# Designing a nanobody against a cytoplasmic protein from a candidate division WOR-3 bacterium

Target: MKKVALFTFNTDPVAFAHALLNAIEMRAKGWDAKVVIEGDSVKFVSLLRNETKPFADVWRRARDTGAIDCVCKACARKAGVEPAAIEQDLMLCSEMNGHPSMARFMEQGYEVVVV

Starting nanobody, numbered sequentially like the target: EVQLLESGGGLVQPGGSLRLSCAASGRTSSPYASAWFRQAPGKERELVSEINHKGRTNYADSVKGRFTISRDNSKNTLYLQMNSLKPEDTAVYYCNAIYPGERGNEDYWGQGTLVTVSS

Predicted starting complex, target first:
Amino acid sequence: MKKVALFTFNTDPVAFAHALLNAIEMRAKGWDAKVVIEGDSVKFVSLLRNETKPFADVWRRARDTGAIDCVCKACARKAGVEPAAIEQDLMLCSEMNGHPSMARFMEQGYEVVVV
Amino acid sequence: EVQLLESGGGLVQPGGSLRLSCAASGRTSSPYASAWFRQAPGKERELVSEINHKGRTNYADSVKGRFTISRDNSKNTLYLQMNSLKPEDTAVYYCNAIYPGERGNEDYWGQGTLVTVSS
């Protein structure tokens, strides 16, 4: 079984949506695919709650399939999107100085991809 | 630690029906998402159907209209009702569930149950 962790930093909504689309496809293939939302891309956790925004349905599909592993807690706090993450039942990860740890994923056999 | 145990597989003729069950143990909380996957001999594992914690479902095109996923939270059990079975549905069927963990989501798999559709 292939294991992939997609870490998102990119603030371009098209880049963000493609990370989600790839995670959805990877899960459909039976891979263990996870999306970790970091940096300024955490803004999409709040913005894409609006179903009229482009890619809002891709965001919902990624959540529905369970691909969203967590949102960086420090990044979410700085951007003011912690409440949006909690409202959508998303985990906030902080194990590495308030941020998710890429090393933890590598130790668990994930290929880490930065987008 | 969560353990997933599938049951309900077997041999069935084309056009027949089966109901698969997946019992979860080791945790009282509900999963974020649950799914059925299948793997035919010599092929890659593929998603058959999924259901999230709010009850929203999705189906592979090849099973849409014939298969129904459901969940009974009181029994911690996921189901797959398979109707109008075809030989191409022959596969090992796997239960999958994704639970919240301390550091992110935890992905669990059952050992699988064999479904054979043969005349």

Every structure and binding outcome here was predicted by computation, and none was measured.

## H53->R and N105->Y

In the binder's CDR2, H53 hydrogen-bonded to target D89. In CDR3, N105 hydrogen-bonded to target K34 and D69 through its backbone, and also to the backbone of I68. Replacing them with arginine and tyrosine was strongly disfavored by the calculation, so the starting design remained the running best. The mutant could not be placed reliably on the target. A tyrosine ring may have crowded the close backbone approach at 105, but neither mutation was isolated.

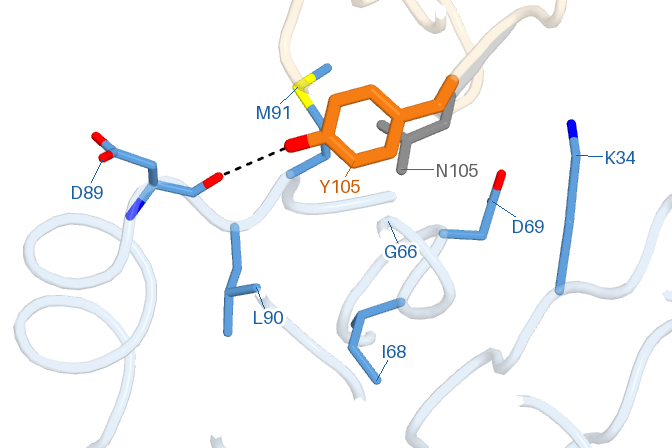
N105->Y near target K34, I68 and D69, with the old side chain in gray, the new one in orange and target residues in blue. In every panel, a dashed line is a polar contact in that particular model; the discussion ignores those that don't recur across predictions.

## K54->R and R56->E

Binder K54, in CDR2, lay near the like-charged target R63. Nearby R56 rested against target R60, also positive, and formed a salt bridge with D64. The double mutant was expected to reduce affinity sharply and was dropped. No dependable binding geometry emerged. Glutamate at 56 might have suited R60, but it would also have put an acid beside D64, and arginine at 54 would have preserved the repulsion from R63.

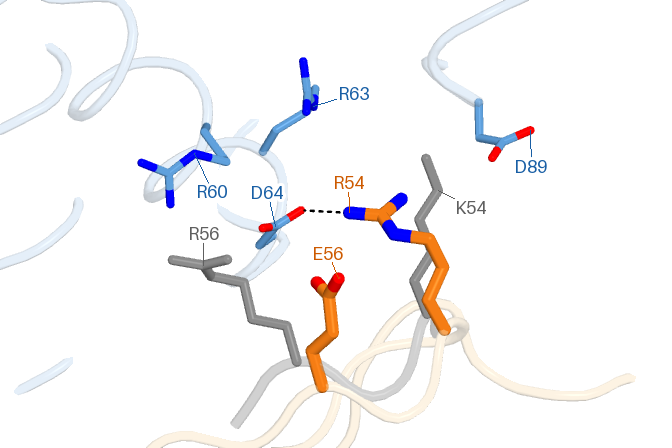
K54->R and R56->E with target R60, R63, D64 and D89.

## R56->G and I98->M

This mutant removed the binder side chain that paired with target D64 and altered CDR3 residue I98, which lay against target R27 and G66. The calculation disfavored it heavily, and it was set aside. Its position on the target was uncertain. Losing the salt bridge or exchanging a compact, branched side chain for a flexible one could each have contributed.

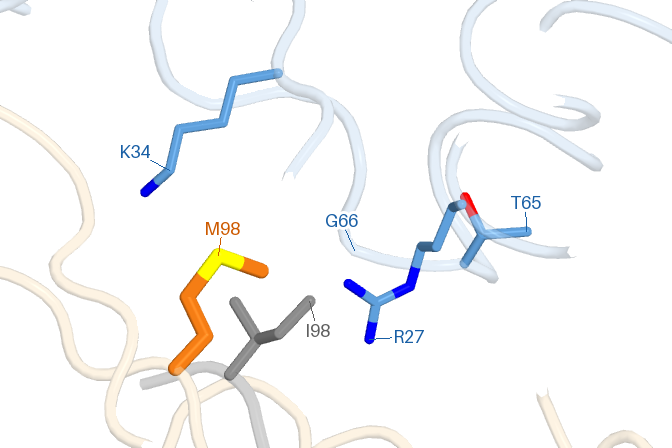
I98->M beside target R27, K34, T65 and G66.

## N52->D

Binder N52, in CDR2, touched and hydrogen-bonded to D64 on a target helix. Although aspartate has almost the same shape, it was expected to reduce affinity greatly and was not kept. No trustworthy complex was obtained. The likely reason was that an amide can donate a hydrogen bond to a carboxylate, whereas a second carboxylate repels it.

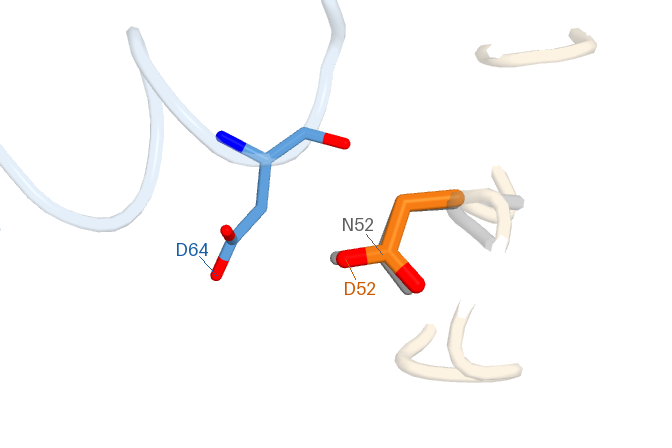
N52->D opposite target D64.

## Y32->L

Binder Y32, in CDR1, leaned on target loop residue D89 and hydrogen-bonded to its backbone. Leucine left the predicted affinity essentially unchanged, and the running best kept its tyrosine. L32 made no consistent contact with the target, suggesting that the tyrosine's interactions contributed little overall.

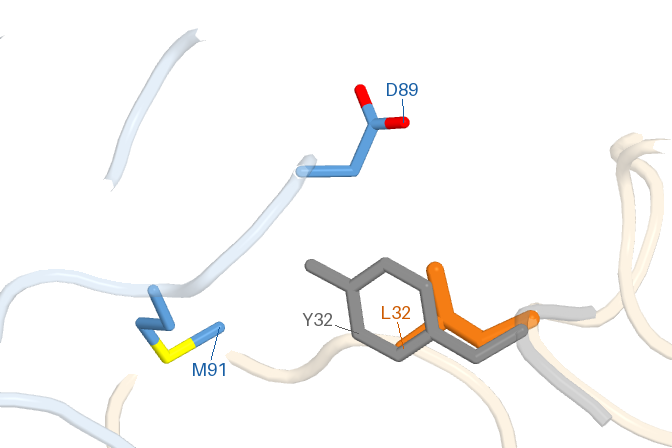
Y32->L near target D89 and M91.

## R103->D

Binder R103, in CDR3, made a backbone hydrogen bond to target R104 and lay against it despite their shared positive charge. The charge reversal was disfavored by the calculation and discarded.

D103 kept the hydrogen bond and the contact with R104, but also pressed against negative target E95, probably trading one repulsion for another. Elsewhere, binder E50 lost its hydrogen bond to target T65. New salt bridges from binder E50 to target R27 and binder D107 to target K34, and contact between binder P100 and target M91, apparently did not compensate.

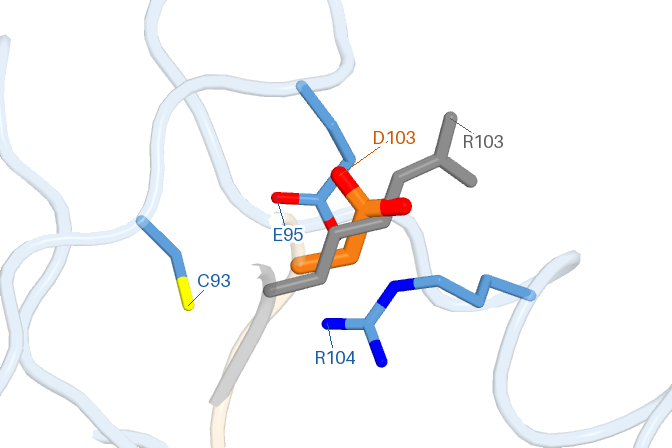
R103->D with target C93, E95 and R104.

## A33->P and I98->F

Binder A33, in CDR1, only grazed target D64, T65 and G66, while I98 rested against R27 and G66. Proline and phenylalanine at these positions were expected to reduce affinity substantially, and neither was retained. The calculation found no convincing placement. Proline could have distorted CDR1, or the aromatic ring could have been too large for the space beside G66.

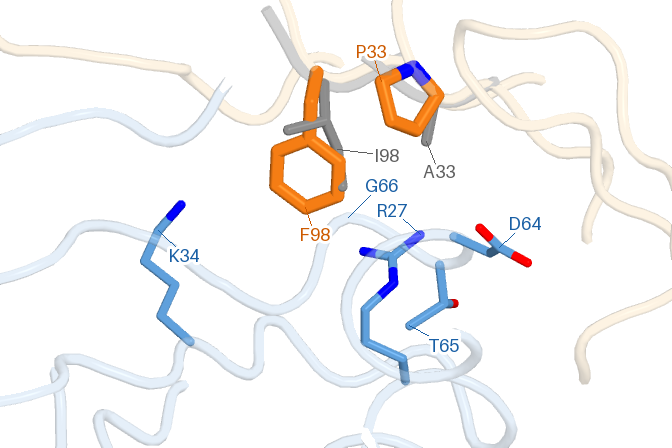
A33->P and I98->F, overlaid on the running best's pose, with target R27, D64, T65 and G66.

## A33->W

Here the small binder residue skimming target D64, T65 and G66 became the largest amino acid. Tryptophan was strongly disfavored by the calculation, so alanine stayed. The binding mode was left unresolved. A lightly contacting residue does not necessarily border an empty pocket, and there was probably too little room for an indole ring.

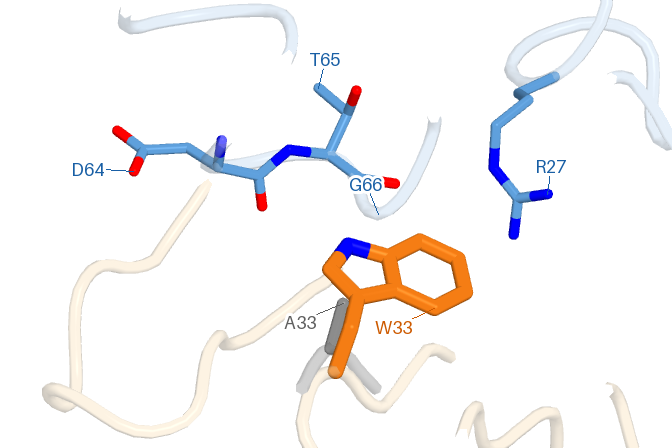
A33->W facing target R27, D64, T65 and G66.

## E50->Y and R103->G

Binder E50, in CDR2, touched and hydrogen-bonded to target T65, and R103 lay along target R104. The pair of mutations was expected to reduce affinity by a wide margin and was abandoned. No reliable complex was modelled. Tyrosine may have disrupted the polar contact with T65, while glycine would have removed side-chain contact and loosened CDR3. Their effects could not be separated.

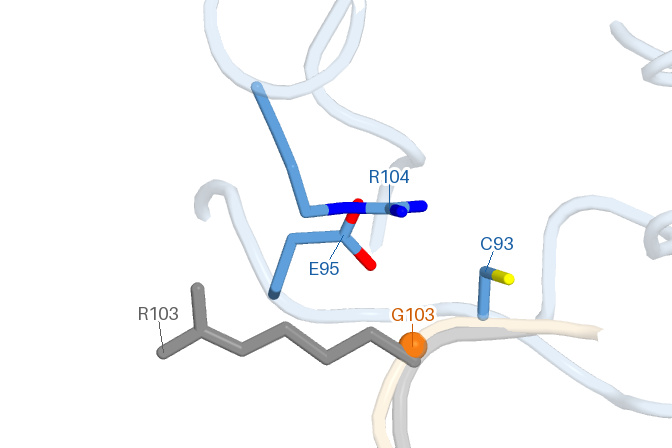
R103->G near target C93, E95 and R104.

## N96->Q and I98->F

Both binder positions, in CDR3, faced target R27: N96 hydrogen-bonded to it, and I98 lay against it and G66. The calculation strongly disfavored this mutant, leaving the running best unchanged. Its orientation on the target was unclear. Both replacements were larger, so crowding near R27 was plausible. I98->F had now appeared in two heavily disfavored mutants, though never alone.

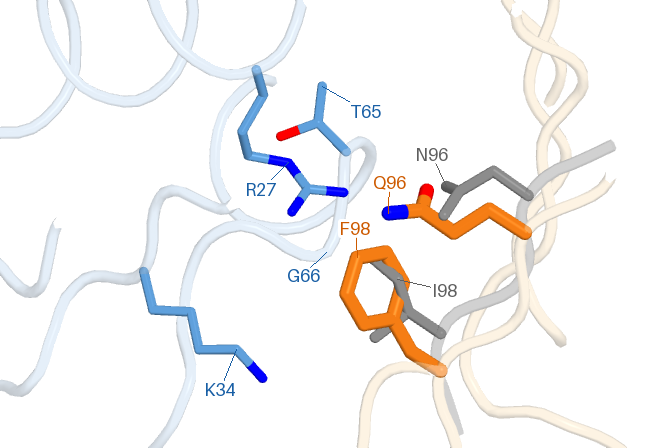
N96->Q and I98->F with target R27, K34, T65 and G66.

## N105->D

Binder N105, hydrogen-bonded to target K34, D69 and the backbone of I68, was now changed on its own. A large reduction in affinity was expected, and the asparagine was retained. The mutant had no credible docked arrangement. Aspartate cannot donate a side-chain hydrogen bond to a backbone carbonyl, and it would have brought negative charge near D69. Together with the earlier tyrosine mutant, this suggested a preference for a small, neutral amide.

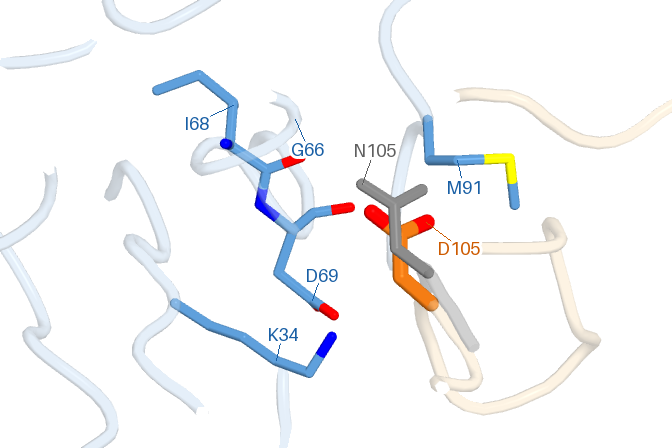
N105->D among target K34, G66, I68 and D69.

## R56->S

This mutation shortened the binder arginine that lay against target R60 and formed a salt bridge with D64. Serine was expected to reduce affinity and was not carried forward.

S56 still hydrogen-bonded to D64, and binder K54 gained a salt bridge with target D89. However, the R60 contact disappeared, and binder N52 no longer sat snugly against D64. Arginine's reach and its charge pairing with D64 seemed to be worth more than relief from the repulsion by R60.

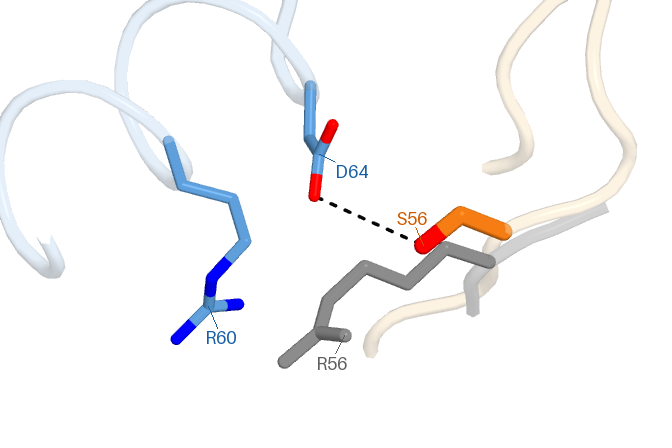
R56->S beside target R60 and D64.

## A33->Q

Binder A33, with its faint contacts to target D64, T65 and G66, was replaced by a flexible polar residue. Glutamine was markedly disfavored by the calculation and was rejected. Where the mutant would sit could not be established. Since glutamine and tryptophan differ so much in chemistry, their shared extra bulk was the simplest explanation.

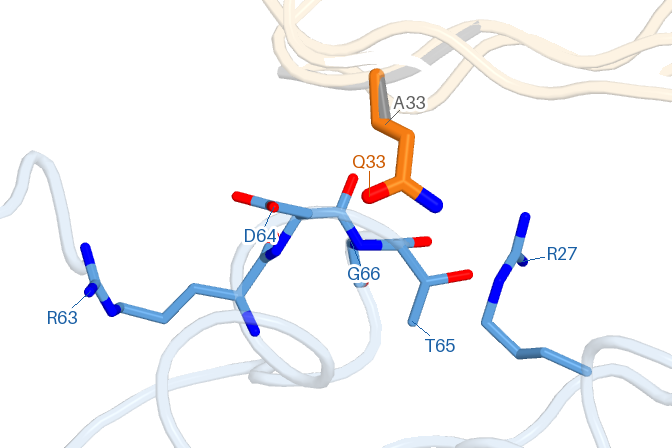
A33->Q, overlaid on the running best's pose, with target R27, R63, D64, T65 and G66.

## R56->Y and I98->L

The binder's salt-bridge partner for target D64 became aromatic, and the isoleucine against target R27 and G66 became its isomer. The calculation disfavored the combination, so the starting design was still the running best.

Y56 lay against D64 and T65 without a salt bridge, and L98 touched only G66. Binder N52 gained a hydrogen bond to the D64 backbone, and binder K54 paired with target D89. Meanwhile, binder Y32, F37 and E50 lost interactions with target D89, R27 and T65, respectively. The missing charge pair at 56 was a plausible cause, consistent with the serine mutant, but leucine may have shared responsibility.

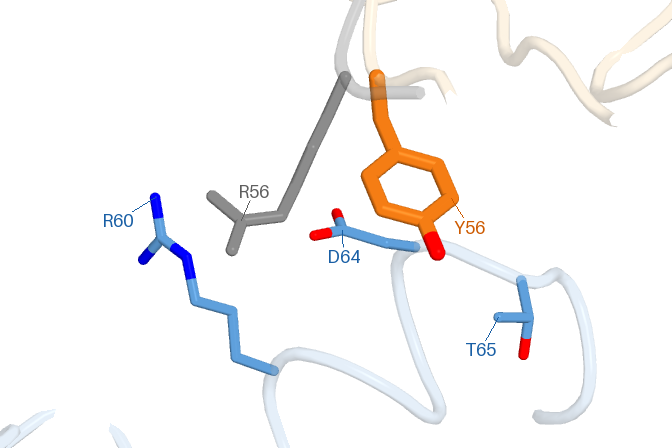
R56->Y with target R60, D64 and T65.

## H53->R and R103->Y

Binder H53 hydrogen-bonded to target D89, and binder R103 lay against the like-charged target R104. Together, arginine at 53 and tyrosine at 103 were expected to enhance affinity. This mutant became the running best.

R53 formed a salt bridge with D89. Y103 rested against both E95 and R104, although the backbone hydrogen bond to R104 was gone. A neutral ring could plausibly lie beside these opposite charges without repelling either, unlike arginine or aspartate. Neither mutation could be credited alone, but the result made N105->Y the likelier liability in the first mutant, which also carried H53->R.

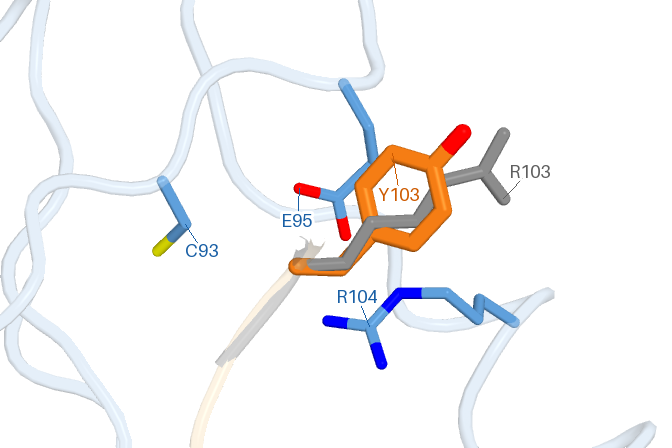
R103->Y alongside target C93, E95 and R104.

## P100->R

In the new running best, CDR3 residue P100 just brushed target M91. Arginine here was favored by the calculation and was carried forward with R53 and Y103.

R100 formed a salt bridge with target D89, hydrogen-bonded to its backbone and lay against M91. Binder Y32 shifted its contact from M91 to G66, and binder N105 lost some close contact with target D69. Arginine probably suited this loop because its aliphatic stem could cover methionine while its charged tip reached the aspartate.

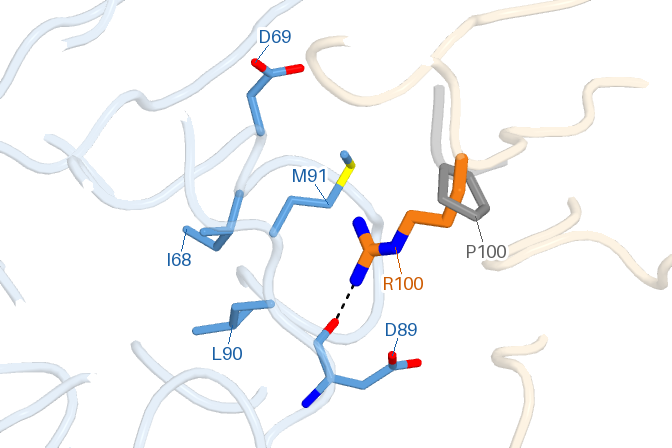
P100->R near target I68, D69, D89, L90 and M91.

## A33->L

Binder A33 still made only glancing contact with target D64, T65 and G66. Leucine was expected to reduce affinity relative to the running best, and alanine was kept.

L33 did settle against T65 and G66, and binder E50 and D107 gained salt bridges with target R27 and K34, respectively. But E50 lost its hydrogen bond to T65, and binder Y32 and F37 lost contact with target G66 and A28. The larger side chain seemed to gain its contacts by displacing its neighbors, in keeping with a cramped site.

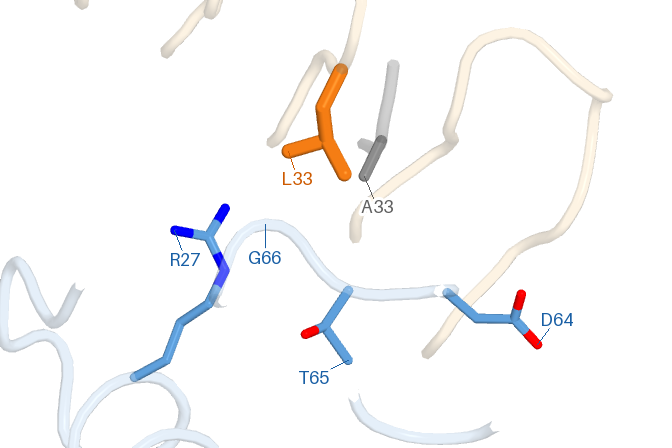
A33->L against target R27, D64, T65 and G66.

## The resulting design and the target's preferences

The best design overall carried H53->R, P100->R and R103->Y. The calculation strongly favored it over the start and modelled its interface with confidence.

Final nanobody: EVQLLESGGGLVQPGGSLRLSCAASGRTSSPYASAWFRQAPGKERELVSEINRKGRTNYADSVKGRFTISRDNSKNTLYLQMNSLKPEDTAVYYCNAIYRGEYGNEDYWGQGTLVTVSS

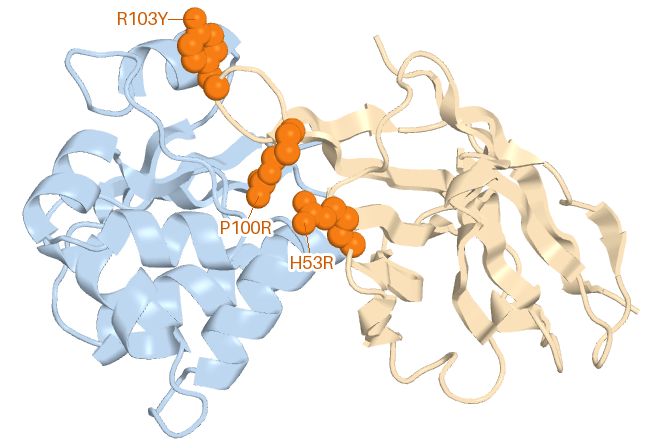
The whole final complex, with the target in pale blue, the binder in pale orange and the side chains that differ from the start as orange spheres.

The predictions favored positive charge facing target D89, supplied by binder R53 and R100, with R100 also covering M91. Between target E95 and R104, they favored a neutral aromatic residue at binder 103. Only the gain at 100 was isolated, since the mutations at 53 and 103 arrived together.

At target D64, the predictions favored a neutral hydrogen-bond donor at binder 52 and a long, positive side chain at 56. They also favored keeping binder N105 against target K34, I68 and D69. The hydrogen bond from binder E50 to target T65 looked worth preserving, as it was lost in several disfavored mutants.

Binder N96 and D107 held target R27 through a hydrogen bond and a salt bridge, I98 lay against target G66, and framework residues F37 and L47 covered the area around target A28. None of these was varied alone, so their individual importance remained uncertain. Binder position 32 tolerated leucine in the starting design.

The predictions argued against acids at binder 52, 103 and 105, against trading away R56, and against enlarging A33. Extra bulk at 98 was also suspect. Added contacts were not enough in themselves, because several mutants gained salt bridges and were still expected to reduce affinity.